# A nanobody against Kingella kingae RodA

The starting design is a 122-residue nanobody: QVQLQESGGGLVQPGGSLTLSCAASGYLFDISLMGWFRQAPGKENEGVAAIGRSSGGTTYADSVKGRFTISRDNAKDTVYLRMNSLKPEDTAIYYCASAYSSVFSRGFMDYWGQGTQVTVSS

Its target is the rod shape-determining protein RodA from Kingella kingae, possibly a single domain of it: MNFEEMRLSTGLTIDAHNSQQIEISGKIYEFPVYLGDEVCPVAYQTEQEITLNDVQAAFEQGANVLLIGTGEKQRFVSPKLVAQAASLGVGLECMTTAAACRTYMLLRSEGRKVCAWLW

Co-folded model of the target and the binder:
């Protein structure tokens, strides 16, 4: 499957990634990163440290889908956090980082408001 | 509801060392991140280093990696920035900041200190 060039009117474009780095809109970043209005570093070692406050901050940026790329193997955050996010109207989805990158670009191409944490 | 007070700034020679402190007070229960930003004359405010409350996860700007170390003393609610091998480019006002989120970006910070000047003489 070719990585299609999806032209977005605004926002971040994921160009490439490997196990340690990700290229976004022509710049290289080291994991972990948060993808919101811009690429931000995060001070978490793993996705297990994500809190409801983090979800609320993404919701305030307008996201109703929040992706969590957990690296090479899928891991999960607590069901309680997922339920709390859902009550805010935010879909919180865990997957591998490769899957999260693909899903991010798909949702952005459909005009959906999406934010992501990637490890 | 959270107050941040920086200290430890000053004048230092190139290659020197300095340690900044940020004492936090108030209701800190939900604070997830504390960190340091800096503003040099004529430049944008940039993130320098941050530390997460839970596991002590850290992040550093590329320009300071290997030279600066952020640490936290939870018993004193204080965050430290140990700055080694200082360069004239490190001259700036250094601001402590804290947030309920652990996303290290200026727009996510909920509380800010007043800043402390660091000057590295050339």
């Amino acid at each position: 499957m070719n990585f299609e060039e999806m032209r977005l009117s605004t926002g971040l474009t994921i160009d490439a990634h490997n196990s340690q780095q990700i290229e976004i809109s022509g710049k290289i970043y080291e994991f972990p990163v948060y993808l919101g209005d811009e690429v931000c570093p995060v001070a978490y070692q793993t996705e297990q440290e994500i809190t409801l406050n983090d979800v609320q901050a993404a919701f305030e940026q307008g996201a109703n889908v929040l992706l969590i790329g957990t690296g090479e193997k899928q891991r999960f955050v607590s069901p309680k956090l997922v339920a709390q996010a859902a009550s805010l109207g935010v879909g919180l989805e865990c997957m591998t980082t490769a899957a999260a990158c693909r899903t991010y670009m798909l949702l952005r191409s459909e005009g959906r408001k999406v934010c992501a944490w990637l490890w | 509801q959270v107050q941040l007070q920086e200290s430890g700034g000053g004048l230092v020679q190139p290659g020197g060392s300095l340690t900044l402190s940020c004492a936090a007070s108030g209701y800190l229960f939900d604070i997830s991140l504390m960190g340091w930003f800096r503003q040099a004359p004529g430049k944008e405010n940039e993130g320098v280093a941050a530390i997460g409350r839970s596991s002590g996860g850290t992040t550093y700007a590329d320009s300071v990696k290997g030279r600066f170390t952020i640490s936290r003393d939870n018993a004193k609610d204080t965050v430290y920035l140990r700055m080694n091998s200082l360069k004239p480019e490190d001259t700036a006002i250094y601001y402590c900041a804290s947030a309920y989120s652990s996303v290290f970006s200026r727009g996510f910070m909920d509380y800010w200190g007043q800043g402390t000047q660091v000057t590295v003489s050339s």

Every structure and binding outcome here is computed, and none is measured. Numbering runs sequentially along each chain, without an antibody scheme.

CDR3 makes most of the contacts. The backbones of binder S102 and F104 hydrogen-bond to those of target A43 and P41, while binder V103 rests against target Y34 and C40. Binder serines S32, S55, S101 and S105 hydrogen-bond to target Y44, E49, D54 and E38, respectively, and framework K65 forms a salt bridge with target E30. Each step makes swaps in the parent, the best binder so far, and is judged against it.

## CDR1 and the CDR3 serines

The first swap, D30V in CDR1, is expected to hurt. The aspartate only grazes target N53, yet with valine the nanobody cannot be placed reliably. So faint a contact does not explain the loss.

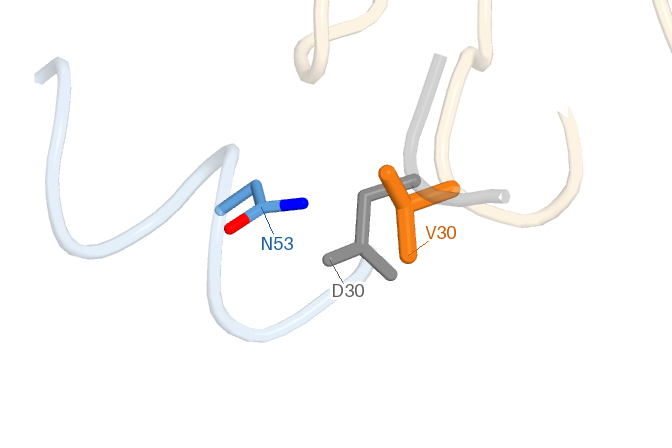
D30V near target N53, with the old side chain gray, the new one orange and target residues blue. Here and below, any dashes link polar atoms that lie close in one sampled model; the discussion ignores those that don't recur across predictions.

L33I/S105V ranks far worse. In CDR1, L33 only brushes target A43, whereas S105 in CDR3 hydrogen-bonds to target E38 and lies against C40. The variant has no dependable pose. Valine lacks a hydroxyl to offer the carboxylate, a plausible cause, though the two swaps are not separated.

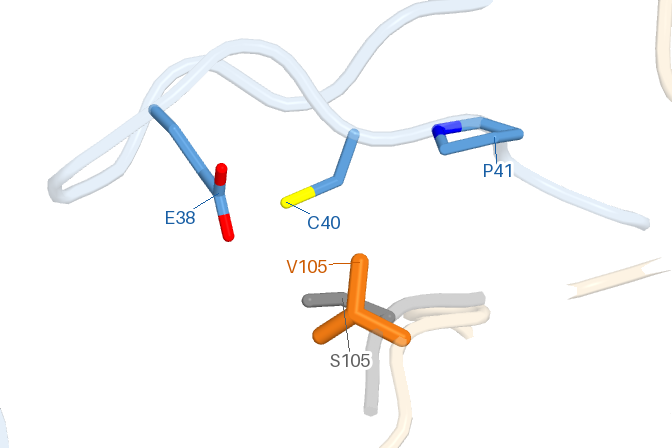
S105V beside target E38, C40 and P41.

S101E is expected to reduce affinity sharply. The serine's hydrogen bond to target D54 gives way to an uncertain placement of the whole binder. A longer, negatively charged side chain next to an aspartate probably brings repulsion.

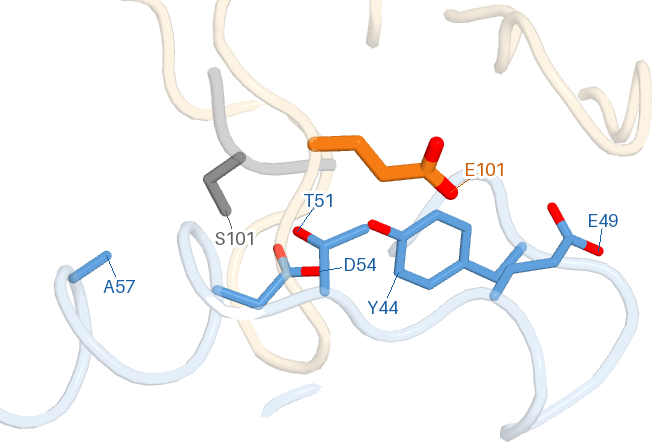
S101E laid onto the parent's pose, with target Y44, E49, T51, D54 and A57.

S105F also ranks far below the parent, and no clear binding mode emerges. Phenylalanine cannot replace the hydrogen bond to target E38 and needs much more room beside C40. Both variants at binder position 105 lose the hydroxyl, which suggests that a small polar group suits this spot.

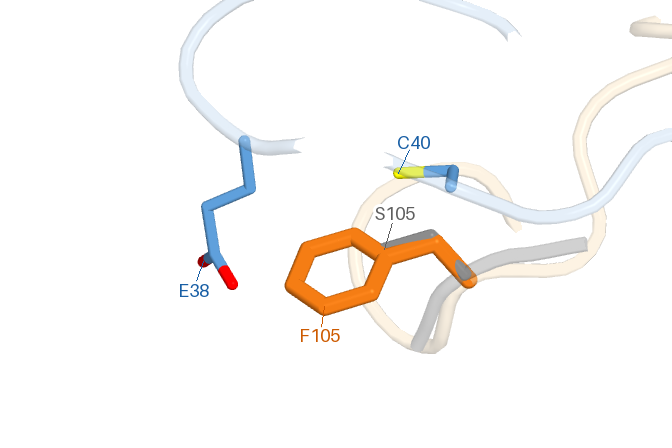
S105F with target E38 and C40.

## CDR2 and the CDR3 phenylalanines

With S54F in CDR2, the ranking stays about level. The serine is only marginally in reach of target E49, and the ring finds no lasting partner, although binder L33 now settles against target A43. The added hydrophobic surface seems to go unused, and the swap is not kept.

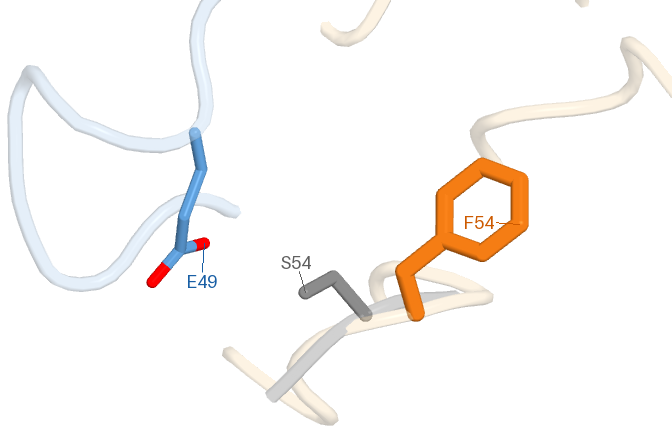
S54F near target E49.

F108K, in CDR3, is expected to reduce affinity. The phenylalanine lies against target Y34, A57 and Q61, while the lysine variant cannot be positioned with confidence. A flexible, charged chain is probably a poor substitute for a flat ring on this partly nonpolar patch.

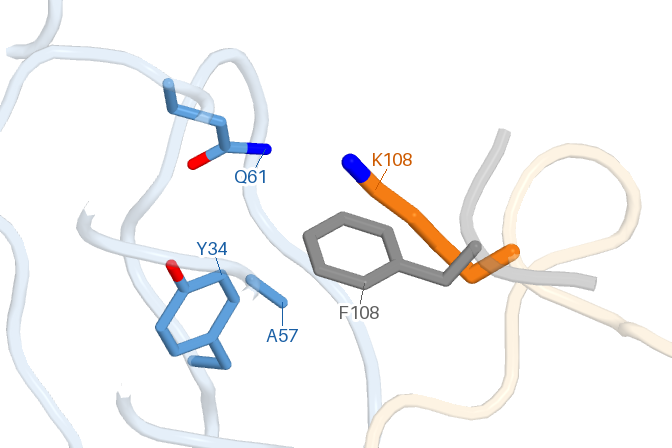
F108K with target Y34, A57 and Q61.

The CDR2 pair A50G/G56R is expected to make little difference. Before and after, binder position 50 just skims target A43, and position 56 just skims target Q45. Neither removing a methyl group nor adding a long cationic chain alters these contacts, and the parent stays.

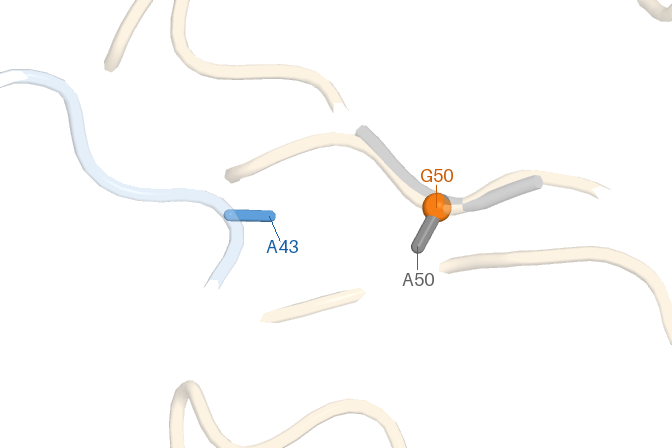
A50G beside target A43.

S54N/F104M ranks worse. Binder N54 has no stable contact where the serine grazed target E49. In CDR3, methionine keeps both the backbone hydrogen bond and the packing with target P41. An aromatic ring may fit against proline better than a flexible chain does, but the contacts do not show which swap is responsible.

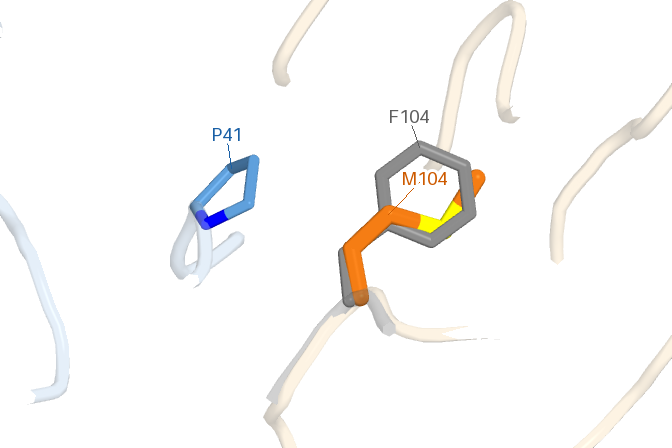
F104M against target P41.

A50K is expected to hurt badly. Alanine sits at the edge of contact with target A43, and lysine leaves the complex without a convincing pose. Since glycine is tolerated here in the A50G/G56R pair, the likely trouble is too little room for a long, charged side chain.

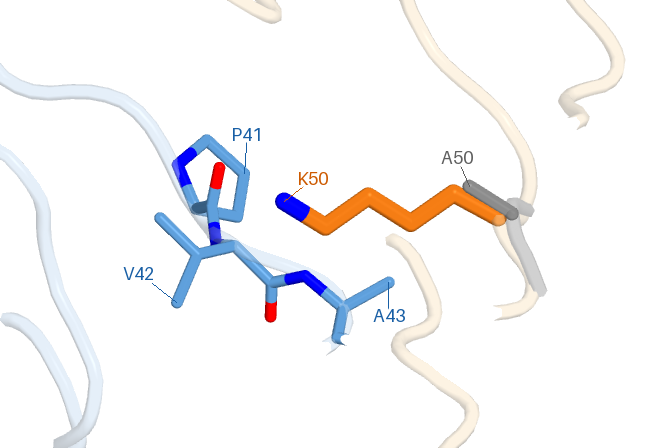
A50K laid onto the parent's pose, with target P41, V42 and A43.

G57L ranks about even with the parent. Leucine packs against target A43 and Q45, which glycine hardly reaches. Binder S55 trades its hydrogen bond to target E49 for one to the A43 backbone, and binder S102 gains packing on A43 but loses its backbone bond to target D54. Gains and losses appear to cancel, so the starting design remains the parent.

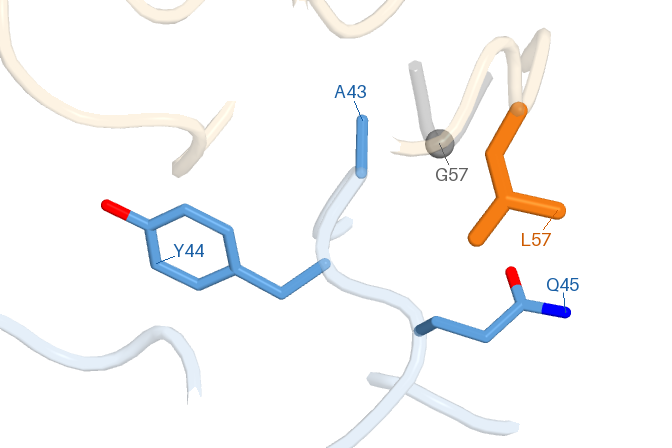
G57L with target A43, Y44 and Q45.

## CDR3 and CDR2 around target A43 and Y44

A large drop in affinity is expected from G57E/S102L. In the parent, G57 lightly touches target A43 and Q45, while S102 lies against target Y44 and bonds through its backbone to A43 and D54. The variant's placement is unresolved. Leucine may crowd that close approach, and glutamate adds negative charge near an acidic surface, so either could contribute.

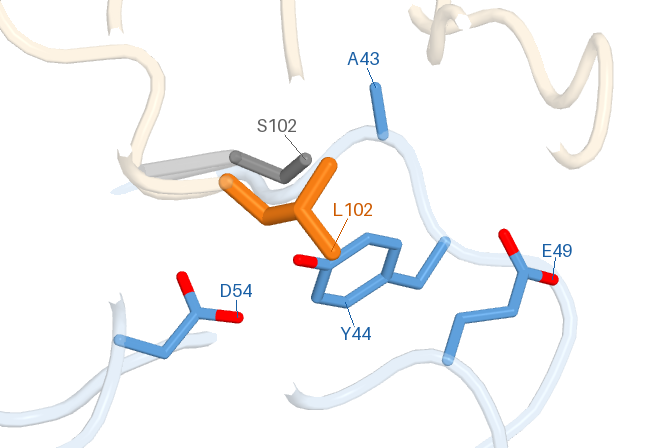
S102L laid onto the parent's pose, with target A43, Y44, E49 and D54.

On its own, S102Y ranks far worse too. No trustworthy pose remains to preserve the serine's contacts with target A43, Y44 and D54. Tyrosine still has a hydroxyl, so bulk is the likelier problem where the binder's backbone runs so near the target.

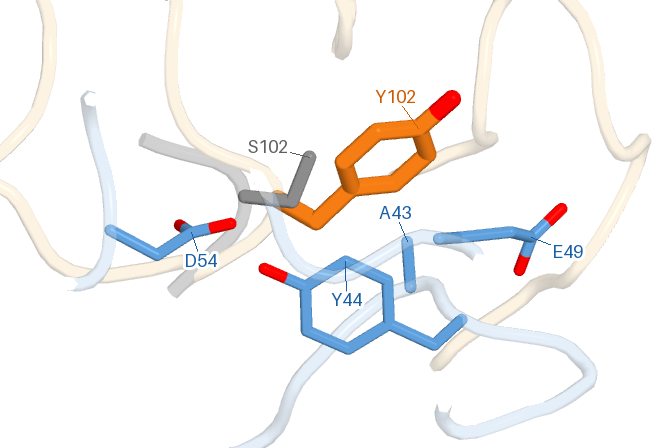
S102Y among target A43, Y44, E49 and D54.

V103I is expected to enhance affinity. Isoleucine keeps valine's packing against target Y34 and C40, and its extra carbon plausibly fills this hydrophobic site more fully. Nearby, binder S101 shifts from hydrogen bonding with target D54 to simply resting against it. The V103I design becomes the parent.

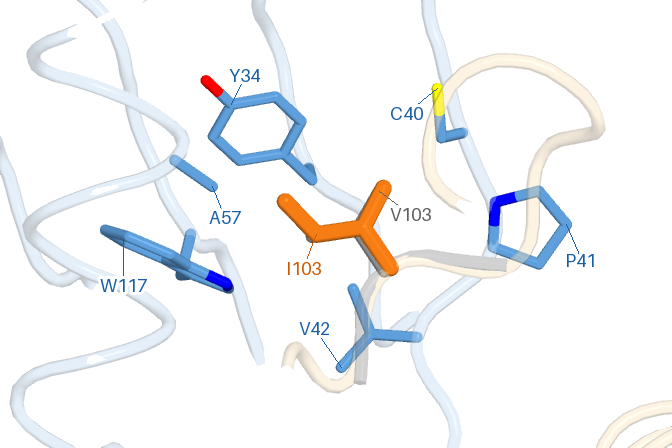
V103I with target Y34, C40, P41, V42, A57 and W117.

Against this new parent, S101E/F108G ranks much worse and yields no reliable complex. Glutamate again puts an acid where serine meets target D54, and glycine removes the ring that covers target Y34, A57 and Q61. The earlier single swaps at these positions suggest that both changes carry a cost.

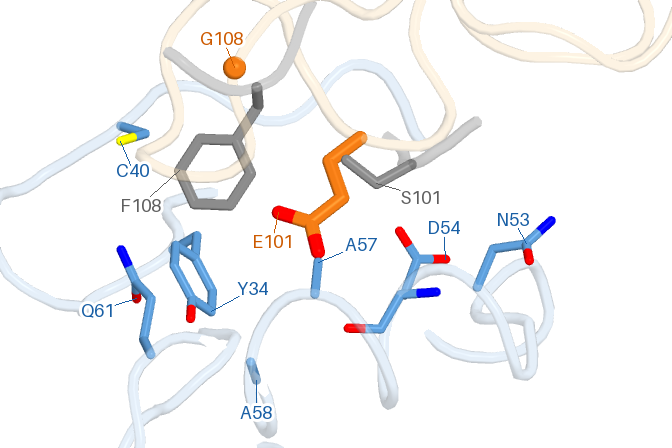
S101E/F108G laid onto the parent's pose, with target residues including Y34, D54, A57 and Q61.

G52S in CDR2 is expected to help. Glycine scarcely meets target A43, whereas serine packs against A43 and Y44 and hydrogen-bonds to target E49. Binder S54 now bonds to E49 as well, and binder T59 gains contact with A43. The backbone bonds from binder S55 to target Q45 and from binder S102 to target A43 are lost, but gathering hydroxyls around the carboxylate seems to outweigh that. The swap is carried forward with V103I.

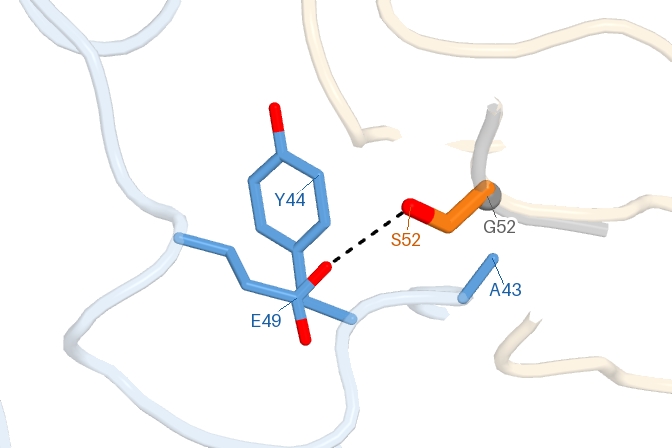
G52S beside target A43, Y44 and E49.

The next step, I51V/S102G, ranks far better. Binder position 51 in CDR2 only brushes target A43 with either side chain. At position 102, serine's packing on target Y44 and its side-chain bond to target D54 are gone, and glycine hydrogen-bonds to both through its backbone. Binder I103 now reaches target W117, and binder T59 exchanges target P41 for V42. Binder S52 loses its contact with target Y44, as does binder F108 with target Y34.

Glycine's small size and flexibility may let CDR3 seat more closely, though no variant separates its effect from that of I51V. Both swaps join the parent.

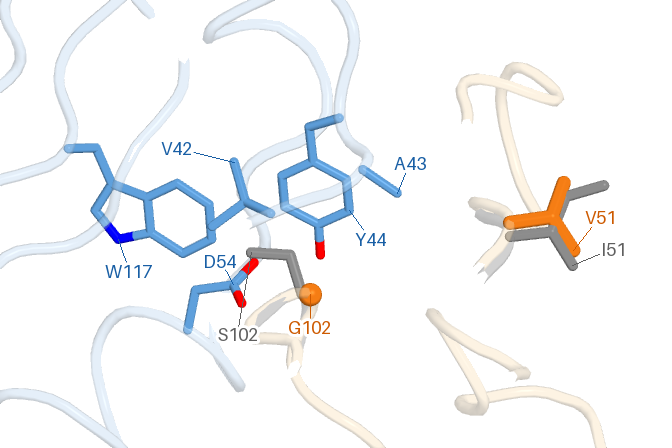
I51V/S102G with target V42, A43, Y44, D54 and W117.

S101G/G102R is expected to reduce affinity greatly. The parent's S101 leans on target D54 and its G102 bonds to target Y44 and D54, but the variant has no well-defined pose. Arginine might seem to suit the nearby acids, yet every variant with a large residue at binder position 102 fares poorly, which points to crowding. Losing the S101 side chain may add to the cost.

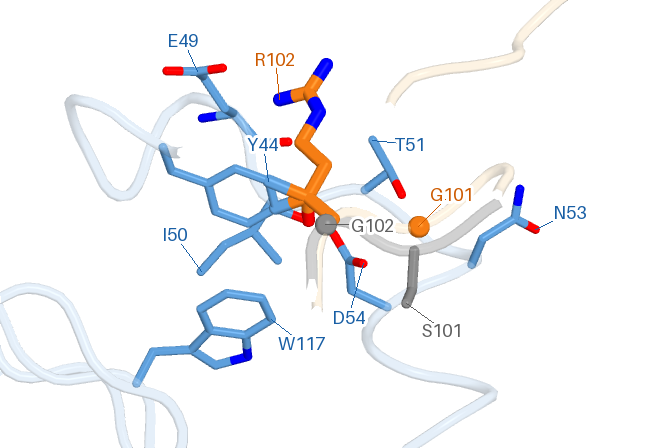
S101G/G102R with target residues including Y44, E49, D54 and W117.

I103R ranks worse and is not kept. Arginine still lies against target Y34, C40 and W117. Binder S101 gains a hydrogen bond to target D54, and binder G102 a backbone bond to target A43. Meanwhile binder S105 loses its packing on target C40, and binder F108 moves from target A57 to C40. Placing a charge in a hydrophobic site probably costs more than the new bonds return.

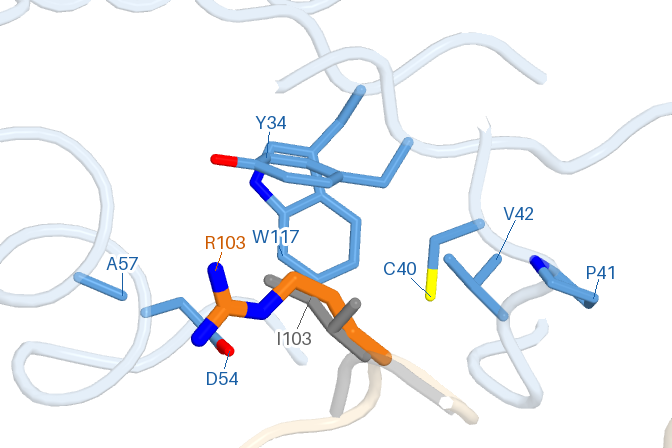
I103R with target residues including Y34, C40, D54 and W117.

## The interface as a whole

The best design carries I51V/G52S/S102G/V103I and ranks far better than the start, with a confidently predicted interface.

Its sequence is: QVQLQESGGGLVQPGGSLTLSCAASGYLFDISLMGWFRQAPGKENEGVAAVSRSSGGTTYADSVKGRFTISRDNAKDTVYLRMNSLKPEDTAIYYCASAYSGIFSRGFMDYWGQGTQVTVSS

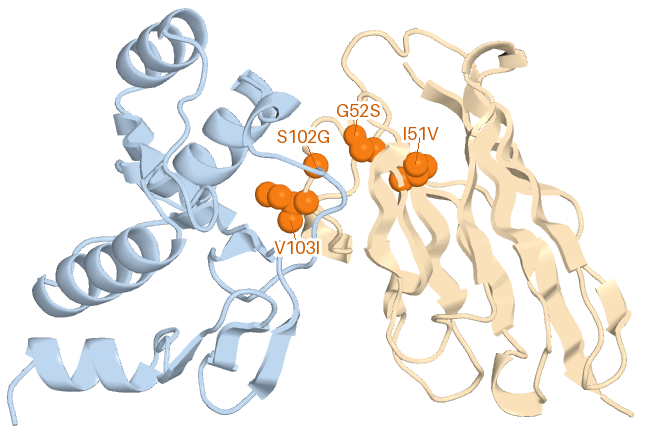
The final complex, with the target pale blue, the binder pale orange and side chains that differ from the start as orange spheres.

The predictions favor a CDR3 that brings its backbone close to this target, with binder G102 bonding to target Y44 and D54 and binder F104 to target P41. Between them, position 103 does best with a hydrophobic side chain, isoleucine among those tried, against target Y34, C40 and W117. On the flanks, they favor keeping binder S101 beside target D54, binder S105 bonded to target E38, and the ring of binder F108 on target A57.

In CDR2, the preference is for small hydrogen-bond donors, with serines 52, 54 and 55 surrounding target E49. Larger side chains at binder positions 54, 56 and 57 bring no predicted gain. The changes to avoid in the binder are bulk at 102, an acid at 101, loss of the hydroxyl at 105, valine at 30, and long positively charged side chains at 50, 103 or 108, even though the target site is rich in acidic residues.